Interface edits in a minibinder against alpha-ribazole phosphatase

The target is alpha-ribazole phosphatase from Rhodocyclales.

Target sequence: MRLCLIRHFAPEVPPDVCYGQTDLCLKDSAEDRACRASSLRQQLDALVGPATPVFSSPLRRCTETAMALSAEIILDTRLRELHFGDWEMQAWDAIGAAGLDAWAADLAGFRPPGGETGYEVQQRALGWLREASVRHDQIVAVTHGGVMRVLQAHHQALPGAQWLQLRYEYGQLLCLDFEAGQIHAAPVQ

Starting binder sequence: DDDDDDEEERRRDFYLRMLRILLESGSDDVDEVYELMEKVENGEITEDIKKAIYRIFYENFQA

In silico complex, binder last:
Amino acid sequence: MRLCLIRHFAPEVPPDVCYGQTDLCLKDSAEDRACRASSLRQQLDALVGPATPVFSSPLRRCTETAMALSAEIILDTRLRELHFGDWEMQAWDAIGAAGLDAWAADLAGFRPPGGETGYEVQQRALGWLREASVRHDQIVAVTHGGVMRVLQAHHQALPGAQWLQLRYEYGQLLCLDFEAGQIHAAPVQ
Amino acid sequence: DDDDDDEEERRRDFYLRMLRILLESGSDDVDEVYELMEKVENGEITEDIKKAIYRIFYENFQA
């Protein structure tokens, strides 16, 4: 089972704002995103077959990226970014050092007020992967950095303390080859 | 007066903490992170400095 994950292109938002599940469009023009998507399409053509389904988070930054890659996409809410709750649309320096420290020290277990933990994101992302893998041996999913992190962490059996070491650029492609037992394995804590 | 000084120190502390987290995450931009830390330690928190910090931050911690 092959999973190709793509982080959406850069969103239109002030750079100092936490945004999570806040619905934001892409910064790039339609022409610029088409050019970047053409490069991604070429990479995907080397990795997966032409009939491979393309899933996407329903958030605009993902659907706009995914539609530049494929004429047909399948939306799934389990592919949305971590919900940052009360932090969303607040400046990071207004959230403050204590909040930033608490989150960075425990990416998996920390819950922003009114938000989700990293473990909860992992559970819903794996639920999607397990369901989608019943029908498909190859999958493309356009999603967010937080979702890519929890899926890669599961693939590598990384405990939450090591999640900080995973990072992704806008438009980055990550290809993960799962064995059947890995998909259904209990997440590492 | 005292509130302004406290706020400036709080913002400096915040950006220094963010930059230290970026070093811990294994950022590819290590030299740039150290240069930004020096500027922030000296009180230089301009819009250009903040843009550079957040560019690196969102490559590692995007939400």
């Amino acid at each position: 089972m092959r999973l190709c994950l793509i982080r959406h292109f850069a969103p239109e938002v002030p750079p100092d704002v936490c945004y999570g599940q806040t619905d934001l469009c892409l910064k790039d023009s339609a022409e610029d995103r088409a050019c970047r998507a053409s490069s991604l399409r070429q990479q995907l053509d080397a990795l997966v077959g032409p009939a491979t389904p393309v899933f996407s988070s329903p958030l605009r930054r993902c659907t706009e990226t995914a539609m530049a890659l494929s004429a047909e996409i399948i939306l799934d809410t389990r592919l949305r970014e971590l919900h940052f709750g009360d932090w969303e649309m607040q400046a990071w320096d207004a959230i403050g050092a204590a909040g930033l420290d608490a989150w960075a020290a425990d990416l998996a277990g920390f819950r922003p007020p009114g938000g989700e933990t990293g473990y909860e994101v992992q559970q819903r992302a794996l639920g999607w992967l397990r369901e989608a893998s019943v029908r498909h041996d190859q999958i493309v999913a356009v999603t967010h950095g937080g979702v890519m992190r929890v899926l890669q962490a599961h693939h590598q059996a990384l405990p939450g303390a090591q999640w900080l070491q995973l990072r992704y650029e806008y438009g980055q492609l990550l290809c993960l080859d799962f064995e059947a037992g890995q998909i259904h394995a209990a997440p590492v804590q | 007066d005292d509130d302004d000084d406290d706020e400036e120190e709080r913002r400096r502390d915040f950006y220094l903490r963010m930059l230290r987290i970026l070093l811990e995450s294994g950022s590819d931009d290590v030299d740039e992170v150290y240069e930004l830390m020096e500027k922030v330690e000296n009180g230089e928190i301009t819009e250009d400095i903040k843009k550079a910090i957040y560019r690196i931050f969102y490559e590692n911690f995007q939400a």

All structures and binding effects described here are computed predictions, not measurements.

1. The first candidate is Tyr15→Met + Arg17→Phe + Asp28→Glu. In the binder's first helix, Tyr15 hydrogen-bonds to target Asp93 and Arg17 forms a salt bridge with target Asp101; in the following loop, Asp28 pairs with target Arg167. This binder should bind far less avidly than the running best, the starting design. It finds no reliable placement, possibly because Met and Phe cannot replace the polar bonds to the two aspartates.

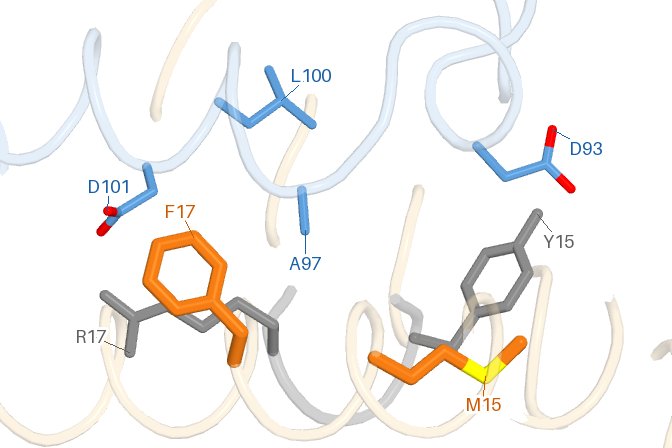
Arg17→Phe and Tyr15→Met near target Asp93 and Asp101, with old side chains in gray, new ones in orange and target residues in blue. Only one of the repeated predictions is pictured each time, with dashes for its possible hydrogen bonds; a bond that most other predictions lack is treated as absent in the text.

2. The next candidate is Phe14→Lys + Ser25→Ile + Gln62→Asn. Phe14 lies across target Trp92, Asp93, Gly96, Ala97 and Leu100, Ser25 meets target Leu164, and Gln62, in the binder's tail, touches target Gly145. The predicted effect is to reduce binding sharply. No dependable complex emerges. A charged lysine on the largely nonpolar patch under Phe14 is a plausible cause, though it is not tested alone.

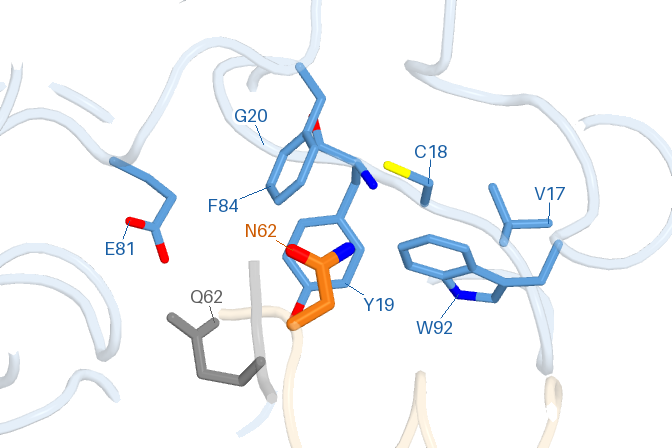
Gln62→Asn with target Tyr19, Glu81, Phe84 and Trp92.

3. Phe14→Leu + Tyr15→Phe + Gln62→Lys changes the binder's contacts with the target's Trp92–Leu100 stretch, Asp93 and Gly145, respectively. Incorporating these edits is expected to lower affinity greatly. The binder's position becomes uncertain. Leucine covers less surface than phenylalanine, and Phe15 lacks the hydroxyl for bonding to target Asp93; either could contribute.

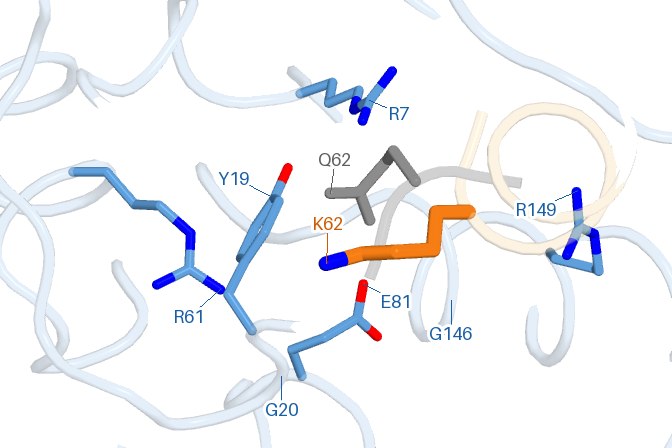
Gln62→Lys with target Arg7, Arg61, Glu81 and Arg149.

4. Met18→Leu + Ile21→Met alters two first-helix residues. Met18 rests against target Trp92 and Leu100, and Ile21 against target Leu100 and Ala104. The model indicates severely impaired binding. It cannot place the binder with confidence, although both replacements are hydrophobic, which suggests that side-chain shape matters here.

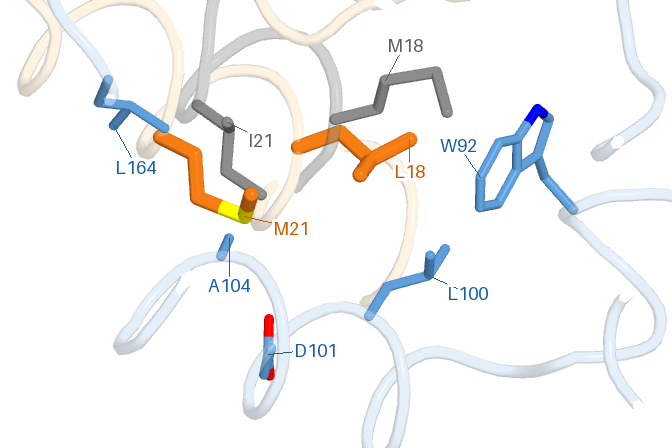
Ile21→Met and Met18→Leu with target Trp92, Leu100 and Ala104.

5. Asn60→Tyr + Phe61→Val falls where the binder's third helix meets its tail. Asn60 touches target Arg167 and bonds through its backbone to target Arg149, while Phe61 contacts target Trp103 and Leu164. With these edits, affinity will probably increase. Tyr60 keeps the contacts of Asn60 and adds Leu164, and Val61 sits against target Trp92 and Trp103. Binder Gln62 gains a hydrogen bond to Trp103 and Ala63 a backbone bond to target Arg7, while Gly26 loses its bond to Arg167. The ring at 60 may take over Leu164 as the smaller valine lets the tail settle. Both edits enter the running best.

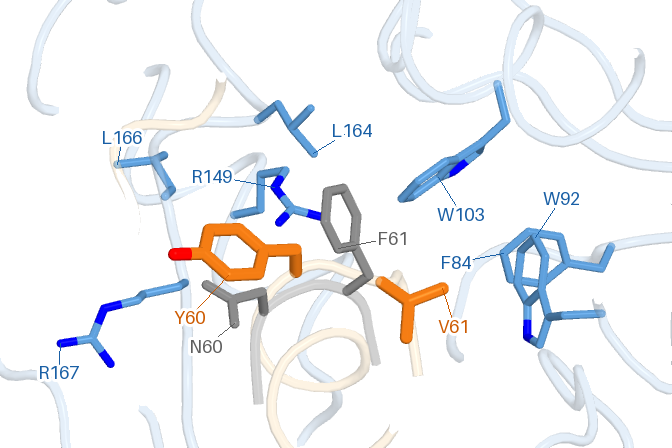
Phe61→Val and Asn60→Tyr with target Trp92, Trp103, Leu164 and Arg167.

6. The next candidate is Met18→Val + Tyr58→Leu. Met18 now touches target Leu100. Tyr58, in the third helix, lies against target Tyr19 and hydrogen-bonds to target Trp92, the Val17 backbone and, through its own backbone, Arg7. The change greatly decreases predicted affinity. No convincing binding mode remains, perhaps because leucine offers no side-chain hydrogen bonds and valine has less reach than methionine.

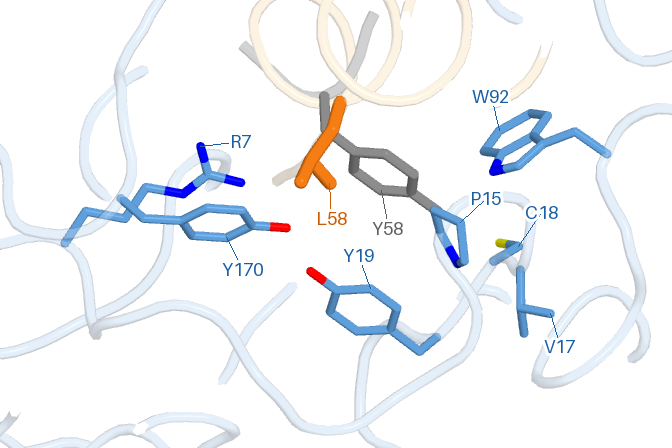
Tyr58→Leu laid onto the earlier design's pose, with target Arg7, Val17, Tyr19 and Trp92.

7. Tyr54→Leu + Glu59→Arg + Gln62→Ile spans the third helix and tail. Tyr54 contacts target Pro15, Asp16 and Trp92. Glu59 pairs with target Arg167 but lies near the like charge of target Glu169. Gln62 nestles among target Leu82, Phe84, Gly146 and Trp103, hydrogen-bonding to the last. This binder should bind much less avidly than the running best. Leu54 retains only Asp16, and Ile62 shifts toward Trp92 without the Trp103 bond. These losses apparently outweigh a new salt bridge from Arg59 to Glu169.

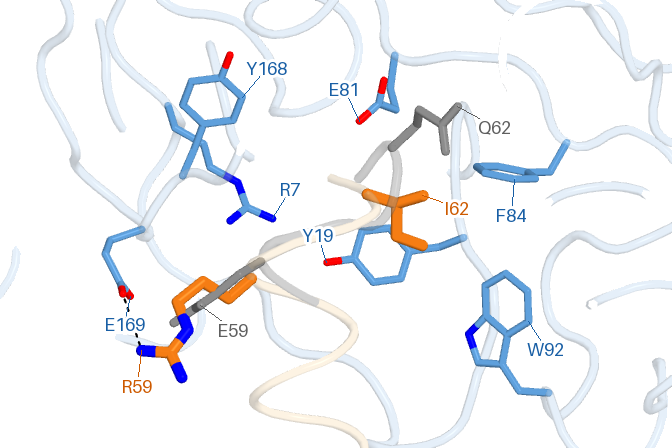
Gln62→Ile and Glu59→Arg with target Phe84, Trp92, Tyr168 and Glu169.

8. The next candidate is Lys50→Leu + Phe57→Pro + Ala63→Leu. In the third helix, Lys50 grazes target Asp16 and Asp93, and Phe57 contacts target Trp92, Leu100 and Trp103. The terminal Ala63 touches target Tyr19 and bonds through its backbone to target Arg7, Glu81 and Gly145. The computed effect is a steep reduction in binding. The complex is poorly defined. Proline probably disturbs the helix while removing an aromatic anchor, and leucine may crowd the terminus.

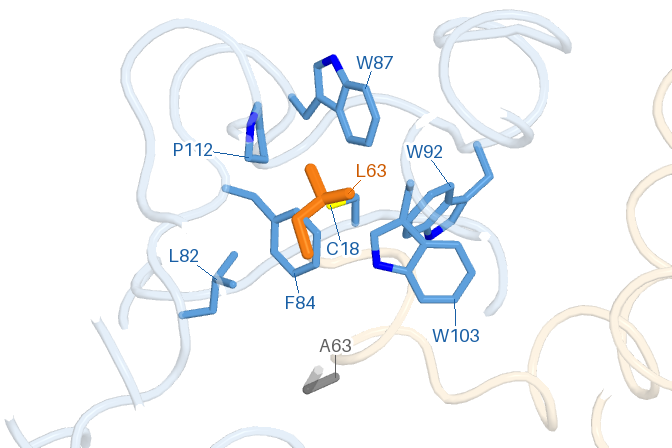
Ala63→Leu laid onto the earlier design's pose, with target Leu82, Phe84, Trp92 and Trp103.

9. Lys50→Met + Phe57→Pro + Tyr60→Phe replaces the same peripheral lysine and central phenylalanine, along with the binder tyrosine beside target Leu164 and Arg167. Incorporating these edits is predicted to cut affinity heavily. Again the binder has no trustworthy placement. Proline at 57 is shared with the previous candidate and is the leading suspect, although both also lose Lys50.

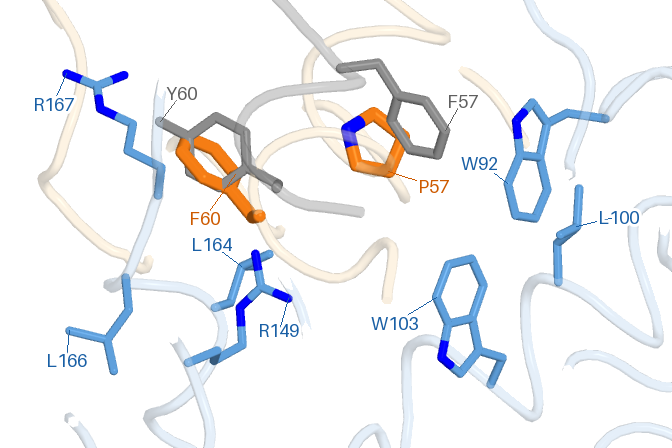
Tyr60→Phe and Phe57→Pro with target Trp92, Trp103, Leu164 and Arg167.

10. The next candidate is Asp13→Ile + Tyr54→Val + Tyr60→Trp. Asp13, in the first helix, only brushes target Ala97; Tyr54 covers target Pro15, Asp16 and Trp92; and Tyr60 lies against target Leu164 and Arg167. The model indicates greatly impaired binding. It settles on no clear arrangement. Valine is probably too short to span the surface under Tyr54, and tryptophan may be too bulky at 60.

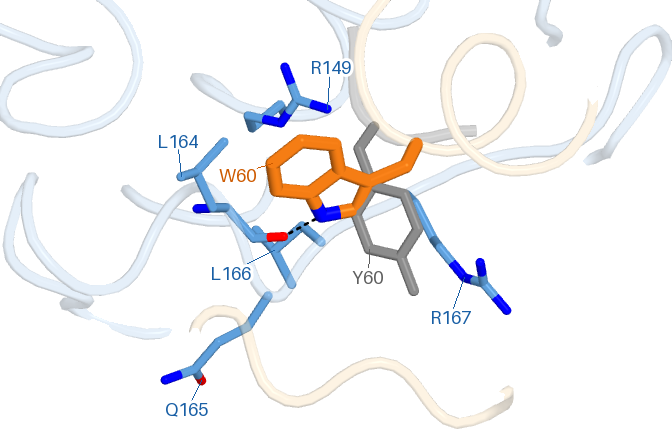
Tyr60→Trp with target Arg149, Leu164 and Arg167.

11. Tyr58→His + Glu59→Arg + Ala63→Gly changes the binder's ring beside target Tyr19 and Trp92, its acid between target Arg167 and Glu169, and its terminal residue near target Arg7, Glu81 and Gly145. Affinity will probably rise. His58 gives up Tyr19 and Trp92 but contacts target Pro15 and Tyr170, hydrogen-bonding to both. Arg59 trades the Arg167 pairing for a salt bridge with Glu169, and Gly63 adds a backbone bond to target His8. Relieved repulsion and a more flexible terminus may both help, but no edit is isolated, and Arg59 also appears in the unfavorable candidate 7. All three are carried into the running best.

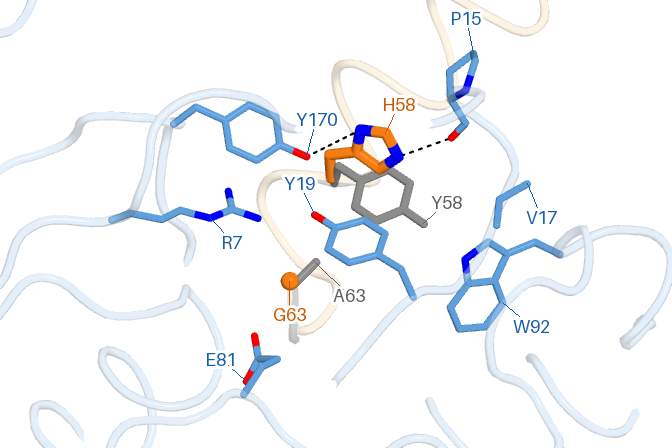
Ala63→Gly and Tyr58→His with target Arg7, Pro15, Glu81 and Tyr170.

12. The next candidate is Ser25→Thr + Ser27→Ala + Gln62→Ile. Ser25 touches target Leu164, and the loop residue Ser27 has no stable partner. Gln62 now contacts target Glu81, Leu82, Phe84 and Gly146 and still bonds to Trp103. The change markedly decreases computed affinity. Thr25 keeps Leu164 and Ala27 skims target Arg167, but Ile62 moves to target Tyr19 and Trp92. Binder Phe57 also loses Trp103, and Lys50 loses a salt bridge it had formed with target Asp16. Displacement of the tail is the likeliest explanation.

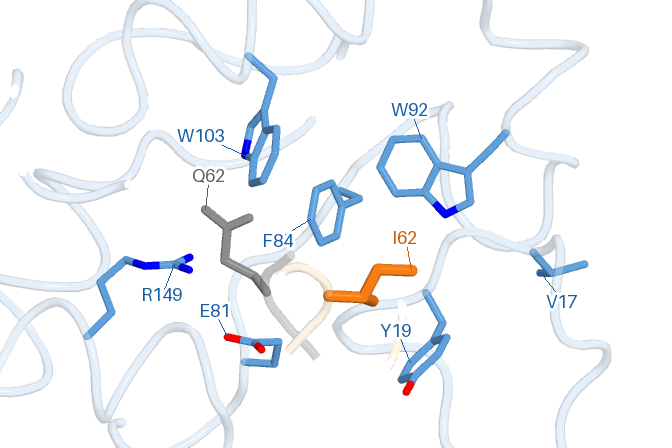
Gln62→Ile with target Tyr19, Phe84, Trp92 and Trp103.

13. In Arg10→Gln + Arg17→Glu + Phe57→Leu, the original Arg10 has no lasting target contact, Arg17 touches target Ala97 and pairs with Asp101, and Phe57 contacts target Trp92, Leu100 and Trp103. This binder should bind far less avidly than the running best. It docks differently, with Gln10 and Glu17 unengaged and Leu57 against target Leu164. Reversing the charge opposite Asp101 and shrinking the aromatic anchor could each destabilize the original arrangement.

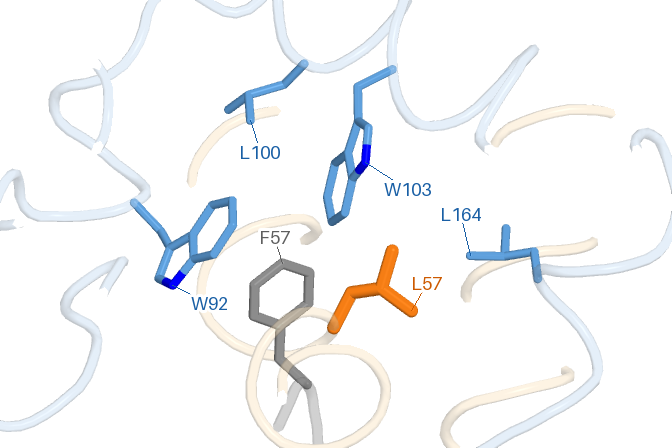
Phe57→Leu with target Trp92, Leu100, Trp103 and Leu164.

14. The next candidate is Ile21→Met + Glu24→Pro + Gln62→Ile. Ile21 contacts target Leu100 and Ala104, Glu24 has no steady partner late in the first helix, and Gln62 bonds to target Trp103. The predicted effect is to weaken binding substantially. Met21 preserves its contacts and Pro24 grazes target Gln165, while Ile62 touches target Phe84 and Trp103 without the hydrogen bond. Binder Tyr15 and Ser25 lose target Asp93 and Leu164, respectively, so proline may also distort the helix.

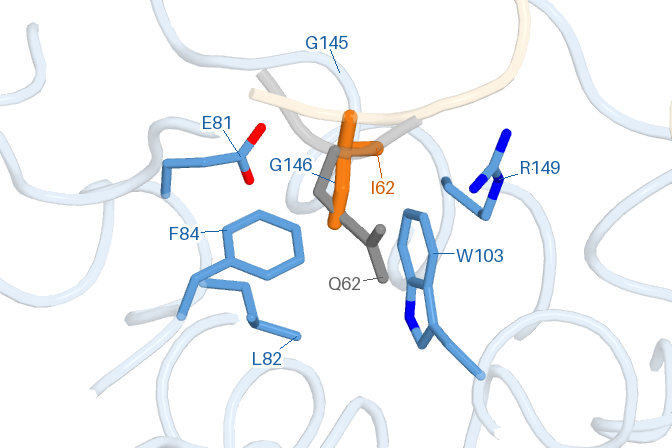
Gln62→Ile with target Glu81, Leu82, Phe84 and Trp103.

15. Ile21→Arg + Asp28→Tyr + Phe57→Trp alters the binder's contact with target Leu100 and Ala104, its salt bridge to target Arg167, and its ring against target Trp92, Leu100 and Trp103. Incorporating these edits is expected to reduce affinity sharply. Arg21 pairs with target Asp101 but leaves Leu100, Tyr28 substitutes a hydrogen bond for the salt bridge, and Trp57 keeps the same partners. Binder His58 no longer lies against target Pro15 and Tyr170. The new polar bonds apparently do not repay the lost packing and charge pairing.

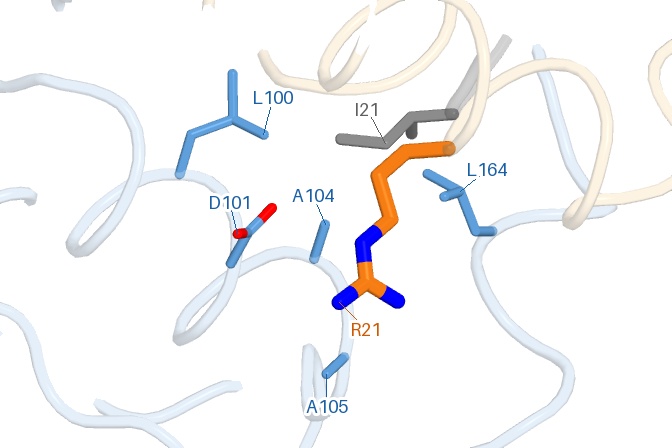
Ile21→Arg with target Leu100, Asp101 and Ala104.

16. The next candidate is Tyr60→Phe + Gln62→Met. Tyr60 rests against target Leu164 and Arg167, and Gln62 occupies the pocket formed by target Glu81, Leu82, Phe84, Trp103 and Gly146. The model indicates impaired binding. Phe60 retains the tyrosine's contacts, whereas Met62 moves to target Cys18, Tyr19 and Trp92. Binder Gly63 loses its bond to target Gly145, and Lys50 its bridge to target Asp16. This points tentatively to the missing glutamine amide.

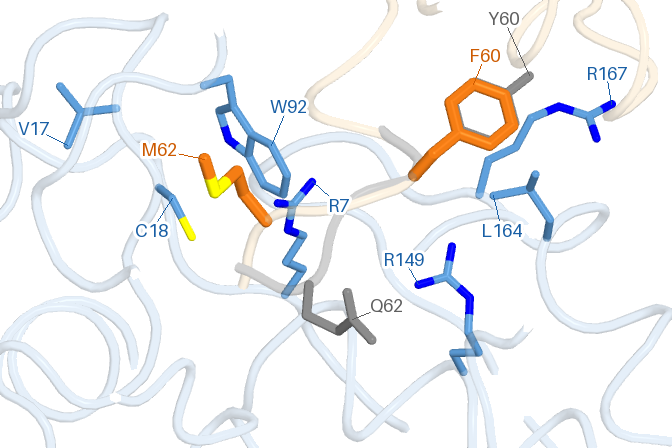
Gln62→Met and Tyr60→Phe with target Cys18, Trp92, Leu164 and Arg167.

17. Phe14→Val + Gln62→Ile replaces the binder's ring over the target's Trp92–Leu100 stretch and its amide bonded to target Trp103. Affinity will probably fall steeply. Val14 does not reach Leu100, and binder Met18 shifts from Leu100 to Trp92. Ile62 touches target Tyr19, Trp92 and Trp103 but lacks the side-chain hydrogen bond. Both the first helix and the tail appear less well anchored.

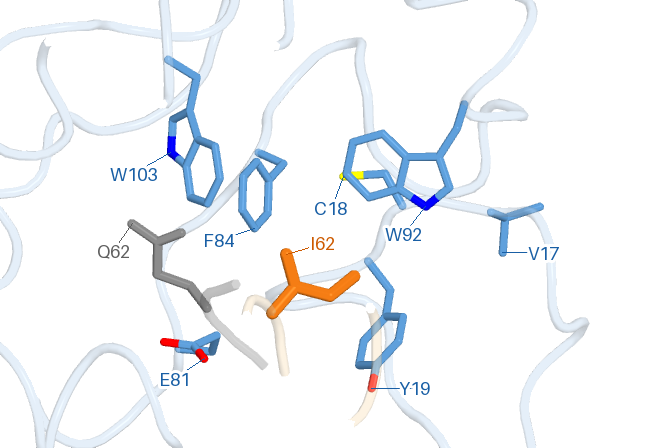
Gln62→Ile with target Tyr19, Phe84, Trp92 and Trp103.

18. The next candidate is Ser25→Trp + Tyr54→His + Arg59→Val. Ser25 touches target Leu164, Tyr54 contacts target Pro15, Asp16 and Trp92, and Arg59 pairs with target Glu169. The change greatly decreases predicted affinity. Trp25 adds target Trp103 and Ala104, His54 keeps the tyrosine's partners, and Val59 retains a backbone bond to target Tyr168. However, the salt bridges to Glu169 and Asp16 disappear, and binder His58 loses Pro15. These losses may matter, but the contacts do not clearly explain so large a drop.

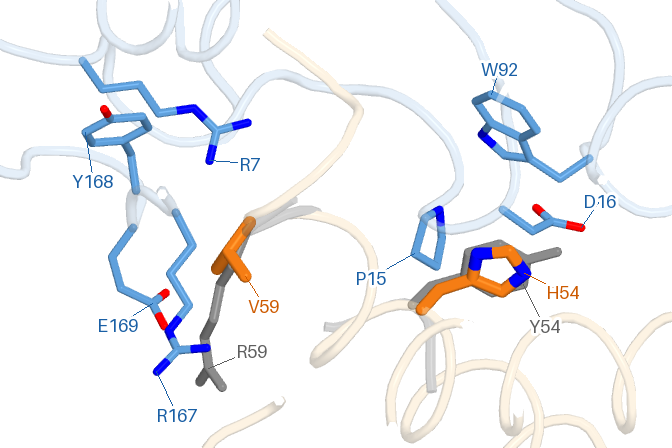
Arg59→Val and Tyr54→His with target Pro15, Asp16, Trp92 and Glu169.

The best design overall is candidate 11, which carries Tyr58→His + Glu59→Arg + Asn60→Tyr + Phe61→Val + Ala63→Gly. It is predicted to bind far better than the starting design, with a confidently modelled interface.

Final binder sequence: DDDDDDEEERRRDFYLRMLRILLESGSDDVDEVYELMEKVENGEITEDIKKAIYRIFHRYVQG

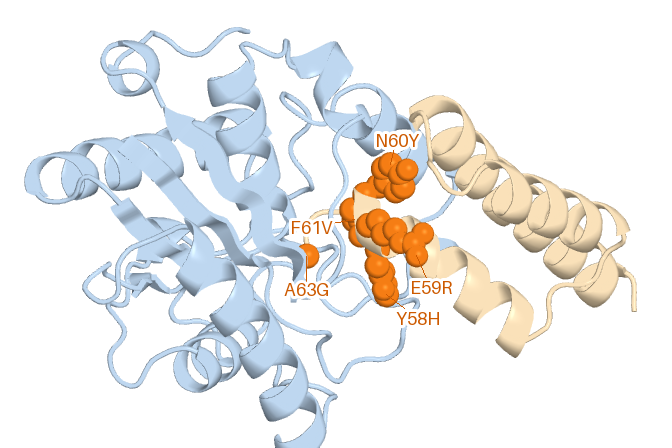
The whole final complex, with the target in pale blue, the binder in pale orange and side chains that differ from the start as orange spheres.

The predictions favor a binder that covers the target's hydrophobic Trp92, Leu100 and Trp103 surface with phenylalanines at 14 and 57, supported by Met18, Ile21, Tyr54 and a compact Val61. Around it, they favor complementary charges: binder Arg17, Asp28, Lys50 and Arg59 opposite target Asp101, Arg167, Asp16 and Glu169, respectively, with binder Tyr15 hydrogen-bonded to target Asp93. Toward the binder's C-terminus, they favor a polar ring at 58 near target Pro15 and Tyr170, tyrosine at 60 against target Leu164 and Arg167, glutamine at 62 bonded to target Trp103, and a small residue at 63 whose backbone reaches target Arg7, His8, Glu81 and Gly145.

They disfavor proline in the binder's contacting helices, smaller side chains at 14, 54 and 57, charge at 14 and 21, loss of the salt bridges, and every tested replacement of Gln62. Because all edits are made in combination, these preferences for individual positions remain inferences.